User: The target is dethiobiotin synthetase from Salinisphaera: MSQTILVPLDLNQDAVFESVFENVNRVAANTGATIILLSVIPQIDAGDFPYVGTDYVKKLGETAHAQLERVGQQYLGEQTNWQVDVRVGPVARTIVRRADHFGADLIVMASHNPKFWDVLLGSIASQVVKHSQHSVLVVRQKRDAHAADIHDESRDALSG

The starting minibinder is: EEKLQDRVIEKFFKKGLLKGFSEFSLMQAKLYMEMVSKKLDKKGYSEEEKEKILEEQLERFLKKFERYFRW

Predicted starting complex, target first:
């Protein structure tokens, strides 16, 4: 049985993708691993968003699926065995359940808390580590934070 | 002419209120606003009333964004 690696991605935080996929490619090298790219759409409270219903969540899921396909093509290409998965639900719990579903050997995910004085994991990453029976590689982003801020001010980053 | 919700998004973009949004974050906001607009179209509001509500809803979306949509 070849390895299965689950890669949960917050599509709203694409600045960390390069670091995440550097680690995915390193651990998957020469293993024949299957990579599952996962996006989780959180449930929303109607009190906070009174004009939308389940149609928004469904359409956002379709958009996320398309974006995951583009991310996979960009960072993994045609030579790597990968597929996409989109689910709706509580983010950390859903990550753990999808890892169980796919029989993942490893979860590779980012922590979005880059502050030097704060060594705590991001909330989602800490919950996954705490509640998963799977091995978890948490990719911490210490890479040149000011360079990322400079690139994010570019209109190219906003227009996609 | 352009859809009203797209003009509202462009207005916020020009004001720098969407600074730092990824391509997916922008698509997410556009989808939200499209769905709000569809809901409003069923209510018989004037164009001025729709624009005001759309602006309020985009502000609300931005205030709640970190809570719901970032890990």
């Amino acid at each position: 049985m070849s390895q299965t690696i689950l890669v949960p991605l917050d599509l709203n935080q694409d600045a960390v993708f390069e670091s995440v996929f550097e680690n995915v490619n390193r651990v998957a090298a020469n293993t024949g691993a299957t990579i599952i790219l996962l996006s989780v759409i959180p449930q929303i409270d109607a009190g906070d968003f009174p004009y939308v219903g389940t149609d928004y969540v469904k359409k956002l899921g379709e958009t996320a699926h398309a974006q995951l396909e583009r991310v996979g093509q960009q960072y993994l290409g045609e030579q790597t065995n990968w597929q996409v998965d989109v689910r709706v639900g509580p983010v950390a719990r859903t990550i753990v359940r999808r890892a169980d579903h796919f029989g993942a050997d490893l979860i590779v995910m980012a922590s979005h808390n880059p502050k030097f004085w704060d060594v705590l994991l991001g909330s989602i990453a800490s919950q996954v580590v705490k509640h998963s029976q799977h091995s978890v590689l948490v990719v911490r982003q210490k890479r040149d934070a000011h360079a990322a801020d400079i690139h994010d001010e570019s209109r190219d980053a906003l227009s996609g | 002419e352009e859809k009203l919700q797209d003009r509202v998004i462009e207005k916020f973009f020009k004001k720098g209120l969407l600074k730092g949004f990824s391509e997916f974050s922008l698509m997410q906001a556009k989808l939200y606003m499209e769905m709000v607009s569809k809901k409003l179209d069923k209510k018989g509001y004037s164009e001025e009333e729709k624009e005001k509500i759309l602006e309020e809803q985009l502000e609300r979306f931005l205030k709640k964004f970190e809570r719901y949509f970032r890990w």

Advisor: All structures and binding effects here are a model's predictions, plausible but unmeasured.

User: The first round is K64R+R70K. Binder Lys64 salt-bridges target Asp48 and touches Phe49, while binder Arg70 grazes target Asp10, Asn12 and Gln13. Keep or toss, binding-wise?

Advisor: Either; predicted binding is unaffected, so the starting design remains the parent. Arg64 preserves both contacts, probably because it stays long and positive, and Lys70 rests against target Gln13.

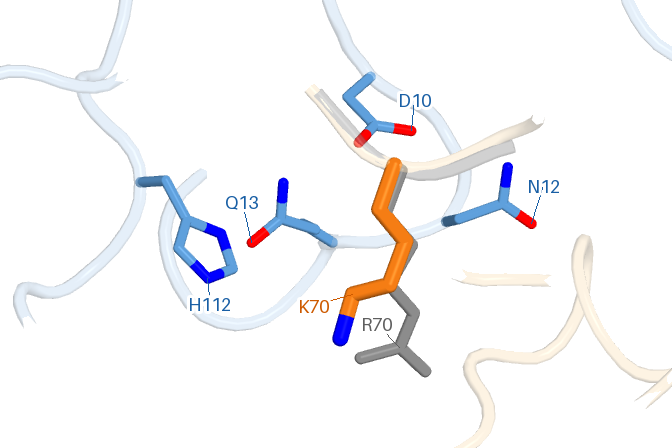
R70K beside target Asp10, Asn12, Gln13 and His112, with the old side chain gray, the new orange and target residues blue. Only one of the repeated predictions is pictured each time, with dashes for its possible hydrogen bonds; the description keeps to bonds found in a majority of the models.

User: Binder Phe13, in the first helix, has no lasting target contact. Is F13E affinity-enhancing, affinity-reducing or neutral?

Advisor: Neutral, as modelled. Glu13 finds no steady partner either, and the parent stays.

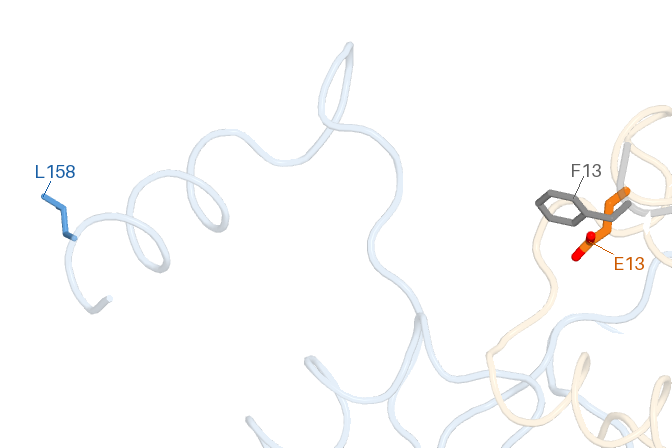
F13E shown with target Leu158.

User: Binder Glu23, in the second helix, brushes target Asp14 and Gln67. Would E23S be a gain or a loss?

Advisor: Neither is predicted, so it is set aside. Ser23 skims the same residues, suggesting the charge contributes little.

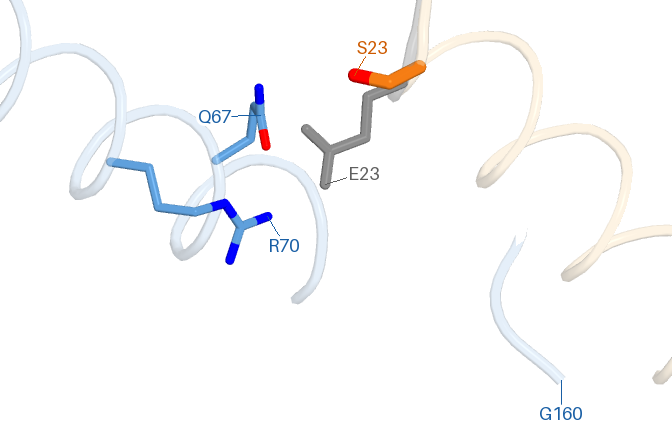
E23S with target Gln67, Arg70 and Gly160.

User: Binder Ser25 hydrogen-bonds to target Asn12. Does S25T make this a weaker binder?

Advisor: Yes, it is predicted weaker, so serine stays. Thr25 keeps the bond and binder Tyr32 gains target Tyr51, but binder Ser22 loses its hydrogen bond to the target's Leu11 backbone. The added methyl may crowd this loop.

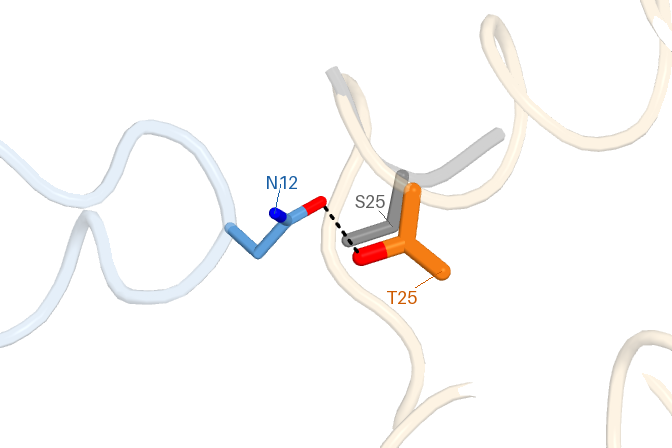
S25T beside target Asn12.

User: Binder loop residue Phe21 lies against target Leu158. Does the F21Y variant hold on as well as before?

Advisor: No, it is expected to hold less well and is dropped. Tyr21 has no stable contact, although binder Tyr32 and Phe69 pick up target Tyr51 and Phe49, respectively. A hydroxyl may suit the greasy leucine poorly.

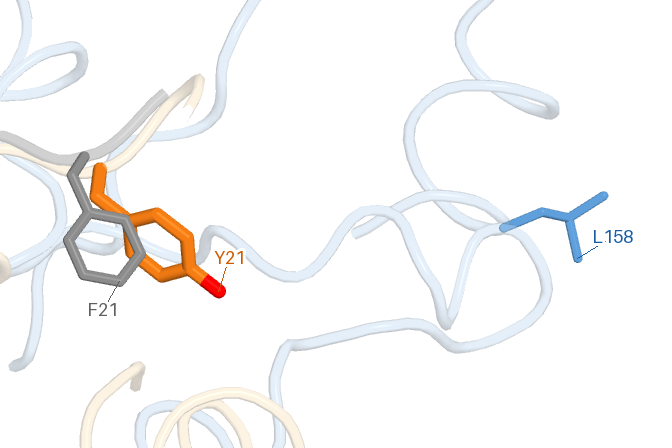
F21Y with target Leu158.

User: Binder Gln57, in the third helix, touches target Tyr51. Q57F: keep or toss?

Advisor: Either; computed binding is similar, and the parent stands. Phe57 covers target Pro50 and Tyr51, and binder Tyr32 hydrogen-bonds to the Pro50 backbone, but binder Leu40 leaves Tyr51. These changes may cancel.

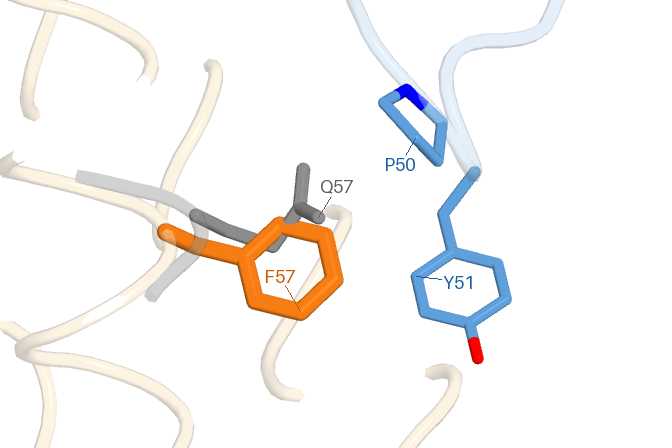
Q57F beside target Pro50 and Tyr51.

User: Binder Phe65 leans on target Asn12, and binder Arg70 grazes that loop. How would you classify F65L+R70P?

Advisor: Affinity-reducing in the prediction, so it is discarded. Leu65 hardly reaches Asn12, and Pro70 skims target His112, Ser123 and Ile124. Despite some new contacts elsewhere, binder Phe69 and Trp71 lose their backbone hydrogen bonds to target Asn12 and Asp10. Proline may distort the tail, but either replacement could be responsible.

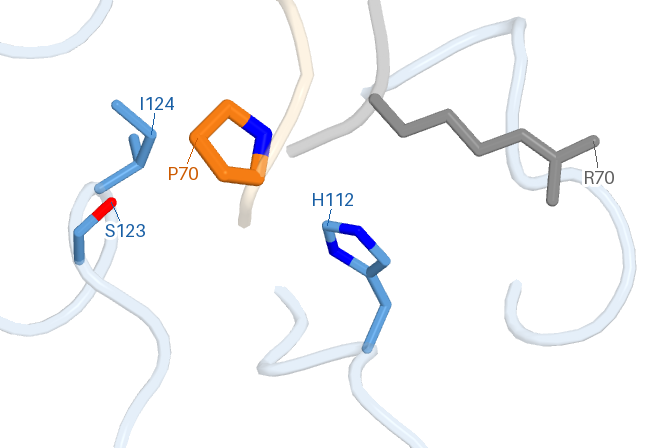
R70P, with the old binder laid onto the new pose, beside target His112, Ser123 and Ile124.

User: Binder Phe69 contacts target Pro42 and Ile44, and its backbone bonds to Asn12. Would F69G be a gain or a loss?

Advisor: A predicted loss, so Phe69 stays. Gly69 only brushes target Asp10 and Gln13. Removing the ring probably costs hydrophobic packing and loosens the helix end.

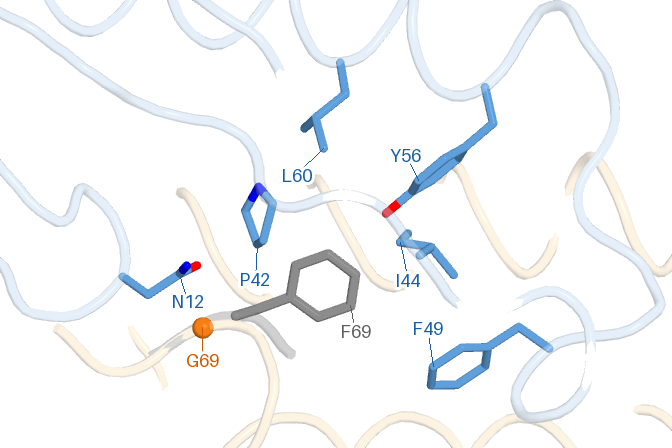
F69G with target Asn12, Pro42, Ile44, Phe49, Tyr56 and Leu60.

User: Does E23M, replacing the glutamate that grazes target Asp14 and Gln67, weaken the binder?

Advisor: No, modelled binding is unchanged, as is the parent. Met23 just reaches Asp14, and binder Arg60 adds target Pro50. As with serine, the position seems too peripheral to matter.

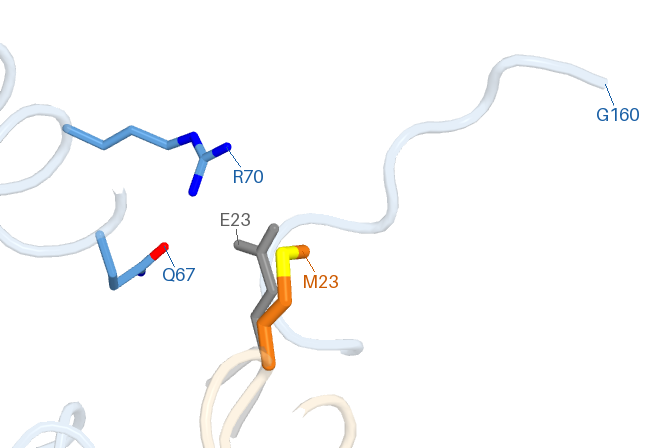
E23M with target Gln67, Arg70 and Gly160.

User: Binder Phe61 lightly touches target Phe49 and Tyr56. Does the F61Y variant hold on as well?

Advisor: Yes, just as well by prediction, though it is not adopted. Tyr61 settles against Phe49 while binder Met35 loses target Asp55, perhaps an even trade.

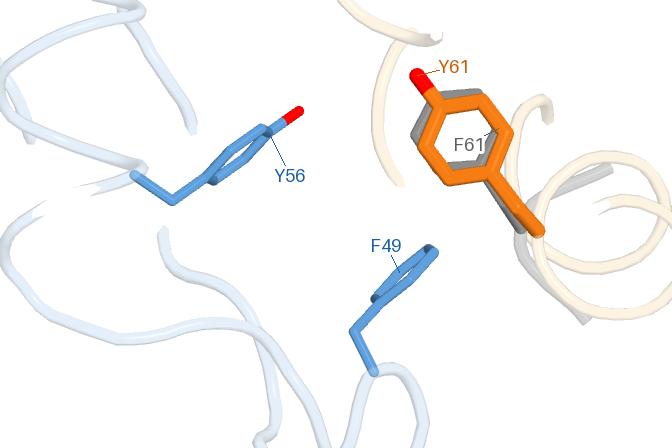
F61Y beside target Phe49 and Tyr56.

User: In the second helix, binder Tyr32 contacts target Phe49, Val52 and Tyr56, and binder Met35 contacts target Asp55 and Tyr56. Y32F+M35Y: keep or toss?

Advisor: Keep; predicted binding improves, and this becomes the parent. Phe32 retains its partners, while Tyr35 also reaches target Lys59. Shedding a hydroxyl may suit the hydrophobic patch, and a ring at 35 may cover the target helix better, but their contributions cannot be separated.

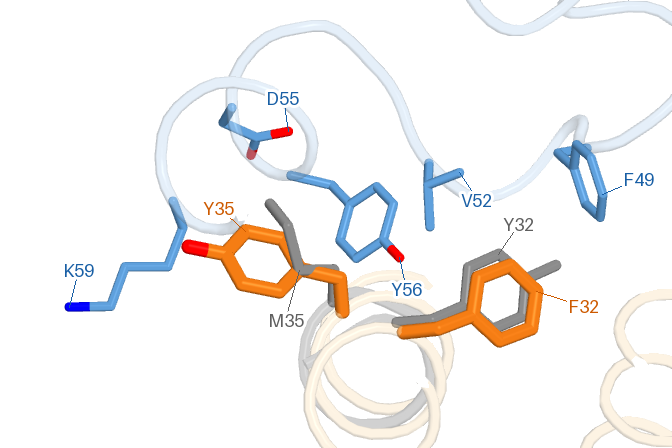
Y32F+M35Y with target Phe49, Val52, Asp55, Tyr56 and Lys59.

User: Classify F32W+Y35F, which replaces those same rings along the target's Phe49 to Lys59 stretch.

Advisor: Affinity-reducing, as computed, so the parent stands. Both rings keep their partners, but binder Phe69 loses target Ile44. Tryptophan's bulk or the missing hydroxyl could matter; the local contacts do not settle it.

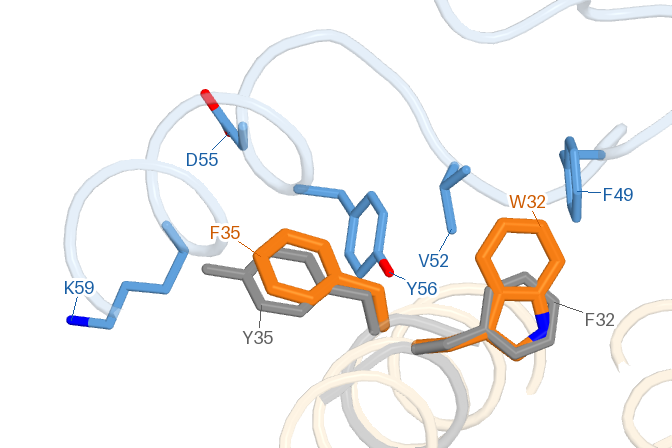
F32W+Y35F with target Phe49, Val52, Asp55, Tyr56 and Lys59.

User: Binder loop residue Lys19 touches target His151, and binder Leu31 sits against target Tyr56, Lys59 and Leu60. Is K19L+L31F a gain or a loss?

Advisor: A large predicted loss, so both are dropped. Leu19 has no steady partner, and Phe31 misses Leu60. Binder Tyr35 trades target Lys59 for Tyr51, and binder Tyr68 loses its bond to the target's Asp45 backbone. Phe31 may be too bulky, though losing Lys19 could also contribute.

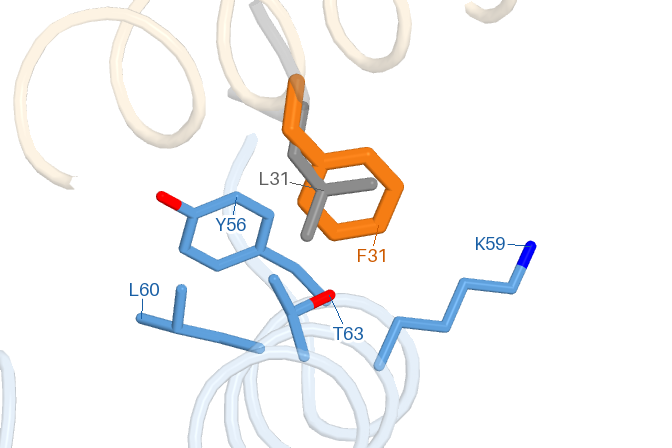
L31F with target Tyr56, Lys59, Leu60 and Thr63.

User: In this parent, Phe61 rests on target Phe49. Does F61H weaken the binder?

Advisor: No, expected binding is unchanged, and the parent stays. His61 only skims target Phe49 and Tyr56, so close packing here appears dispensable.

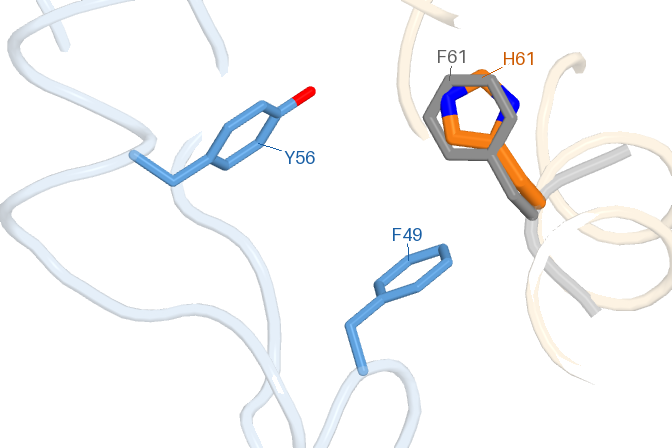
F61H beside target Phe49 and Tyr56.

User: Binder Gln28, in the second helix, touches target Leu60. Does the Q28N variant still hold on as well?

Advisor: Yes, and even better in the prediction, making it the parent. Asn28 keeps Leu60 and hydrogen-bonds to target Tyr56, while binder Leu31 gains target Thr63. The shorter side chain probably positions its amide better.

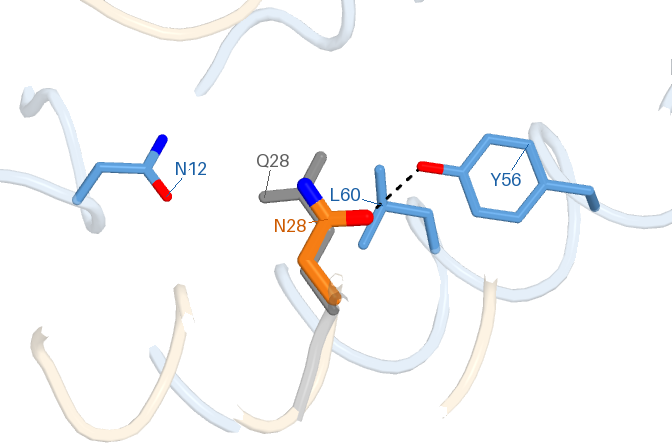
Q28N with target Asn12, Tyr56 and Leu60.

User: Binder Lys39 touches target Tyr51. The terminal Trp71 nestles among target Pro8, Leu9, Asp10, Ser39, Val40, Val91, Ile95 and Ile124. K39E+W71Y: keep or toss?

Advisor: Either; predicted binding is unaffected, so the parent remains. Glu39 still touches Tyr51. Tyr71 packs less widely but hydrogen-bonds to the target's Leu9 and Val40 backbones, which may compensate.

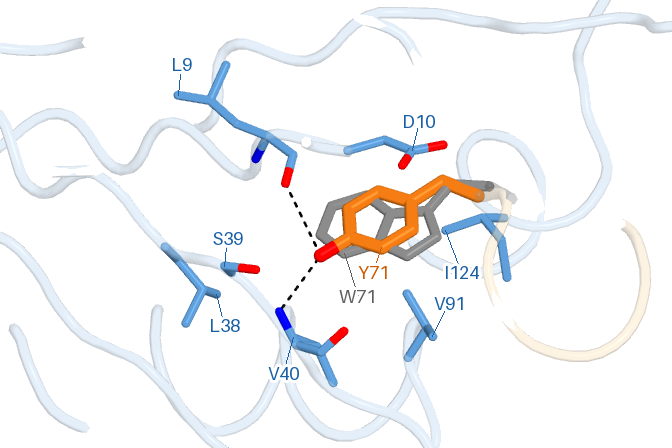
W71Y among target Leu9, Asp10, Leu38, Ser39, Val40, Val91 and Ile124.

User: Binder Lys64 still pairs with target Asp48 and lies on Phe49. How would you classify K64F?

Advisor: Affinity-reducing, as modelled, so lysine stays. Phe64 contacts target Pro42 and Phe49, and the pose shifts: the binder's tail gains backbone bonds to target Ser123 and Ile124, while binder Phe24 loses target Asn12 and Leu60. Since arginine is tolerated, the missing salt bridge is a likely cause.

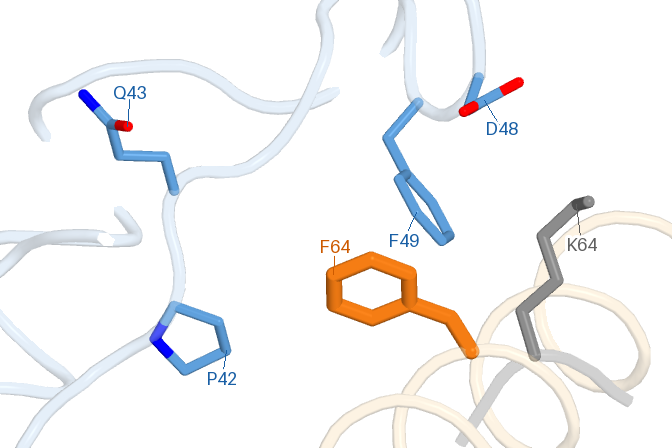
K64F with target Pro42, Gln43, Asp48 and Phe49.

User: Binder Ser37 has no steady contact, and Trp71 fills the pocket around target Val91. Would S37A+W71Y be a gain or a loss?

Advisor: Neither, by prediction, and the parent stands. Ala37 also lacks a partner, and binder Leu31 loses target Thr63. Tyr71 again bonds to the target's Leu9 and Val40 backbones, plausibly offsetting its smaller ring.

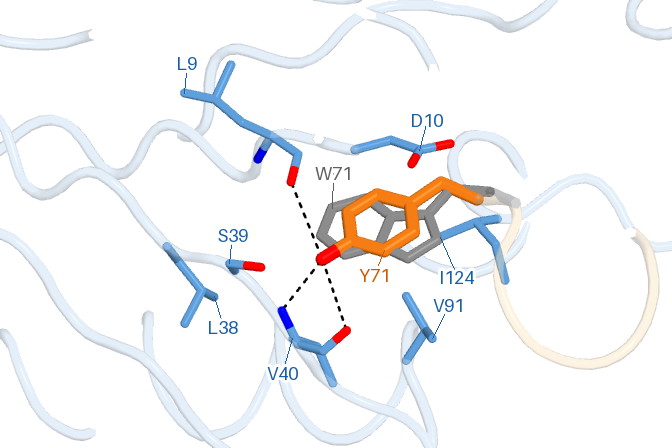
W71Y with target Leu9, Asp10, Leu38, Ser39, Val40, Val91 and Ile124.

User: Which design is best overall?

Advisor: The one carrying Q28N+Y32F+M35Y, predicted to bind far better than the start: EEKLQDRVIEKFFKKGLLKGFSEFSLMNAKLFMEYVSKKLDKKGYSEEEKEKILEEQLERFLKKFERYFRW

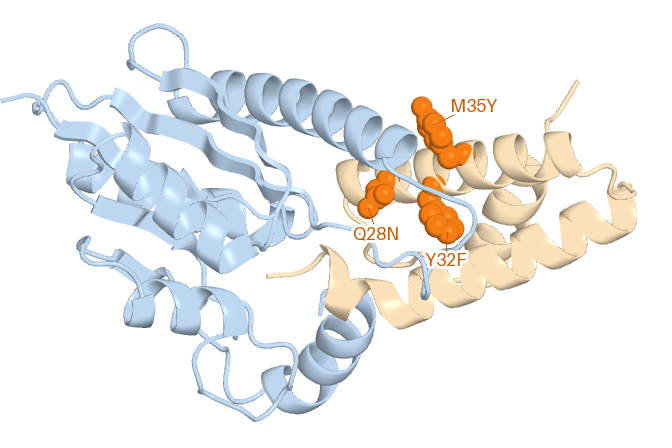
The final complex, with the target pale blue, the binder pale orange and side chains differing from the start as orange spheres.

User: What does this target want from a binder?

Advisor: The predictions favor a largely hydrophobic second helix, with Phe24, Leu31 and the Phe32 and Tyr35 pair facing the target from Phe49 to Gln67. They also favor small polar side chains: binder Asn28 for target Tyr56, and binder Ser25 for target Asn12. The third helix needs a positive residue at 64 for target Asp48, which binder Arg67 and Tyr68 also engage, and Phe69 against target Pro42 and Ile44. In the binder's loops, phenylalanine suits 21, and tryptophan or tyrosine suits 71.

Binder positions 13, 23, 57 and 61 tolerate the replacements tried. The predictions argue against F21Y, S25T, K64F and F69G, and against the pairs F65L+R70P, F32W+Y35F and especially K19L+L31F.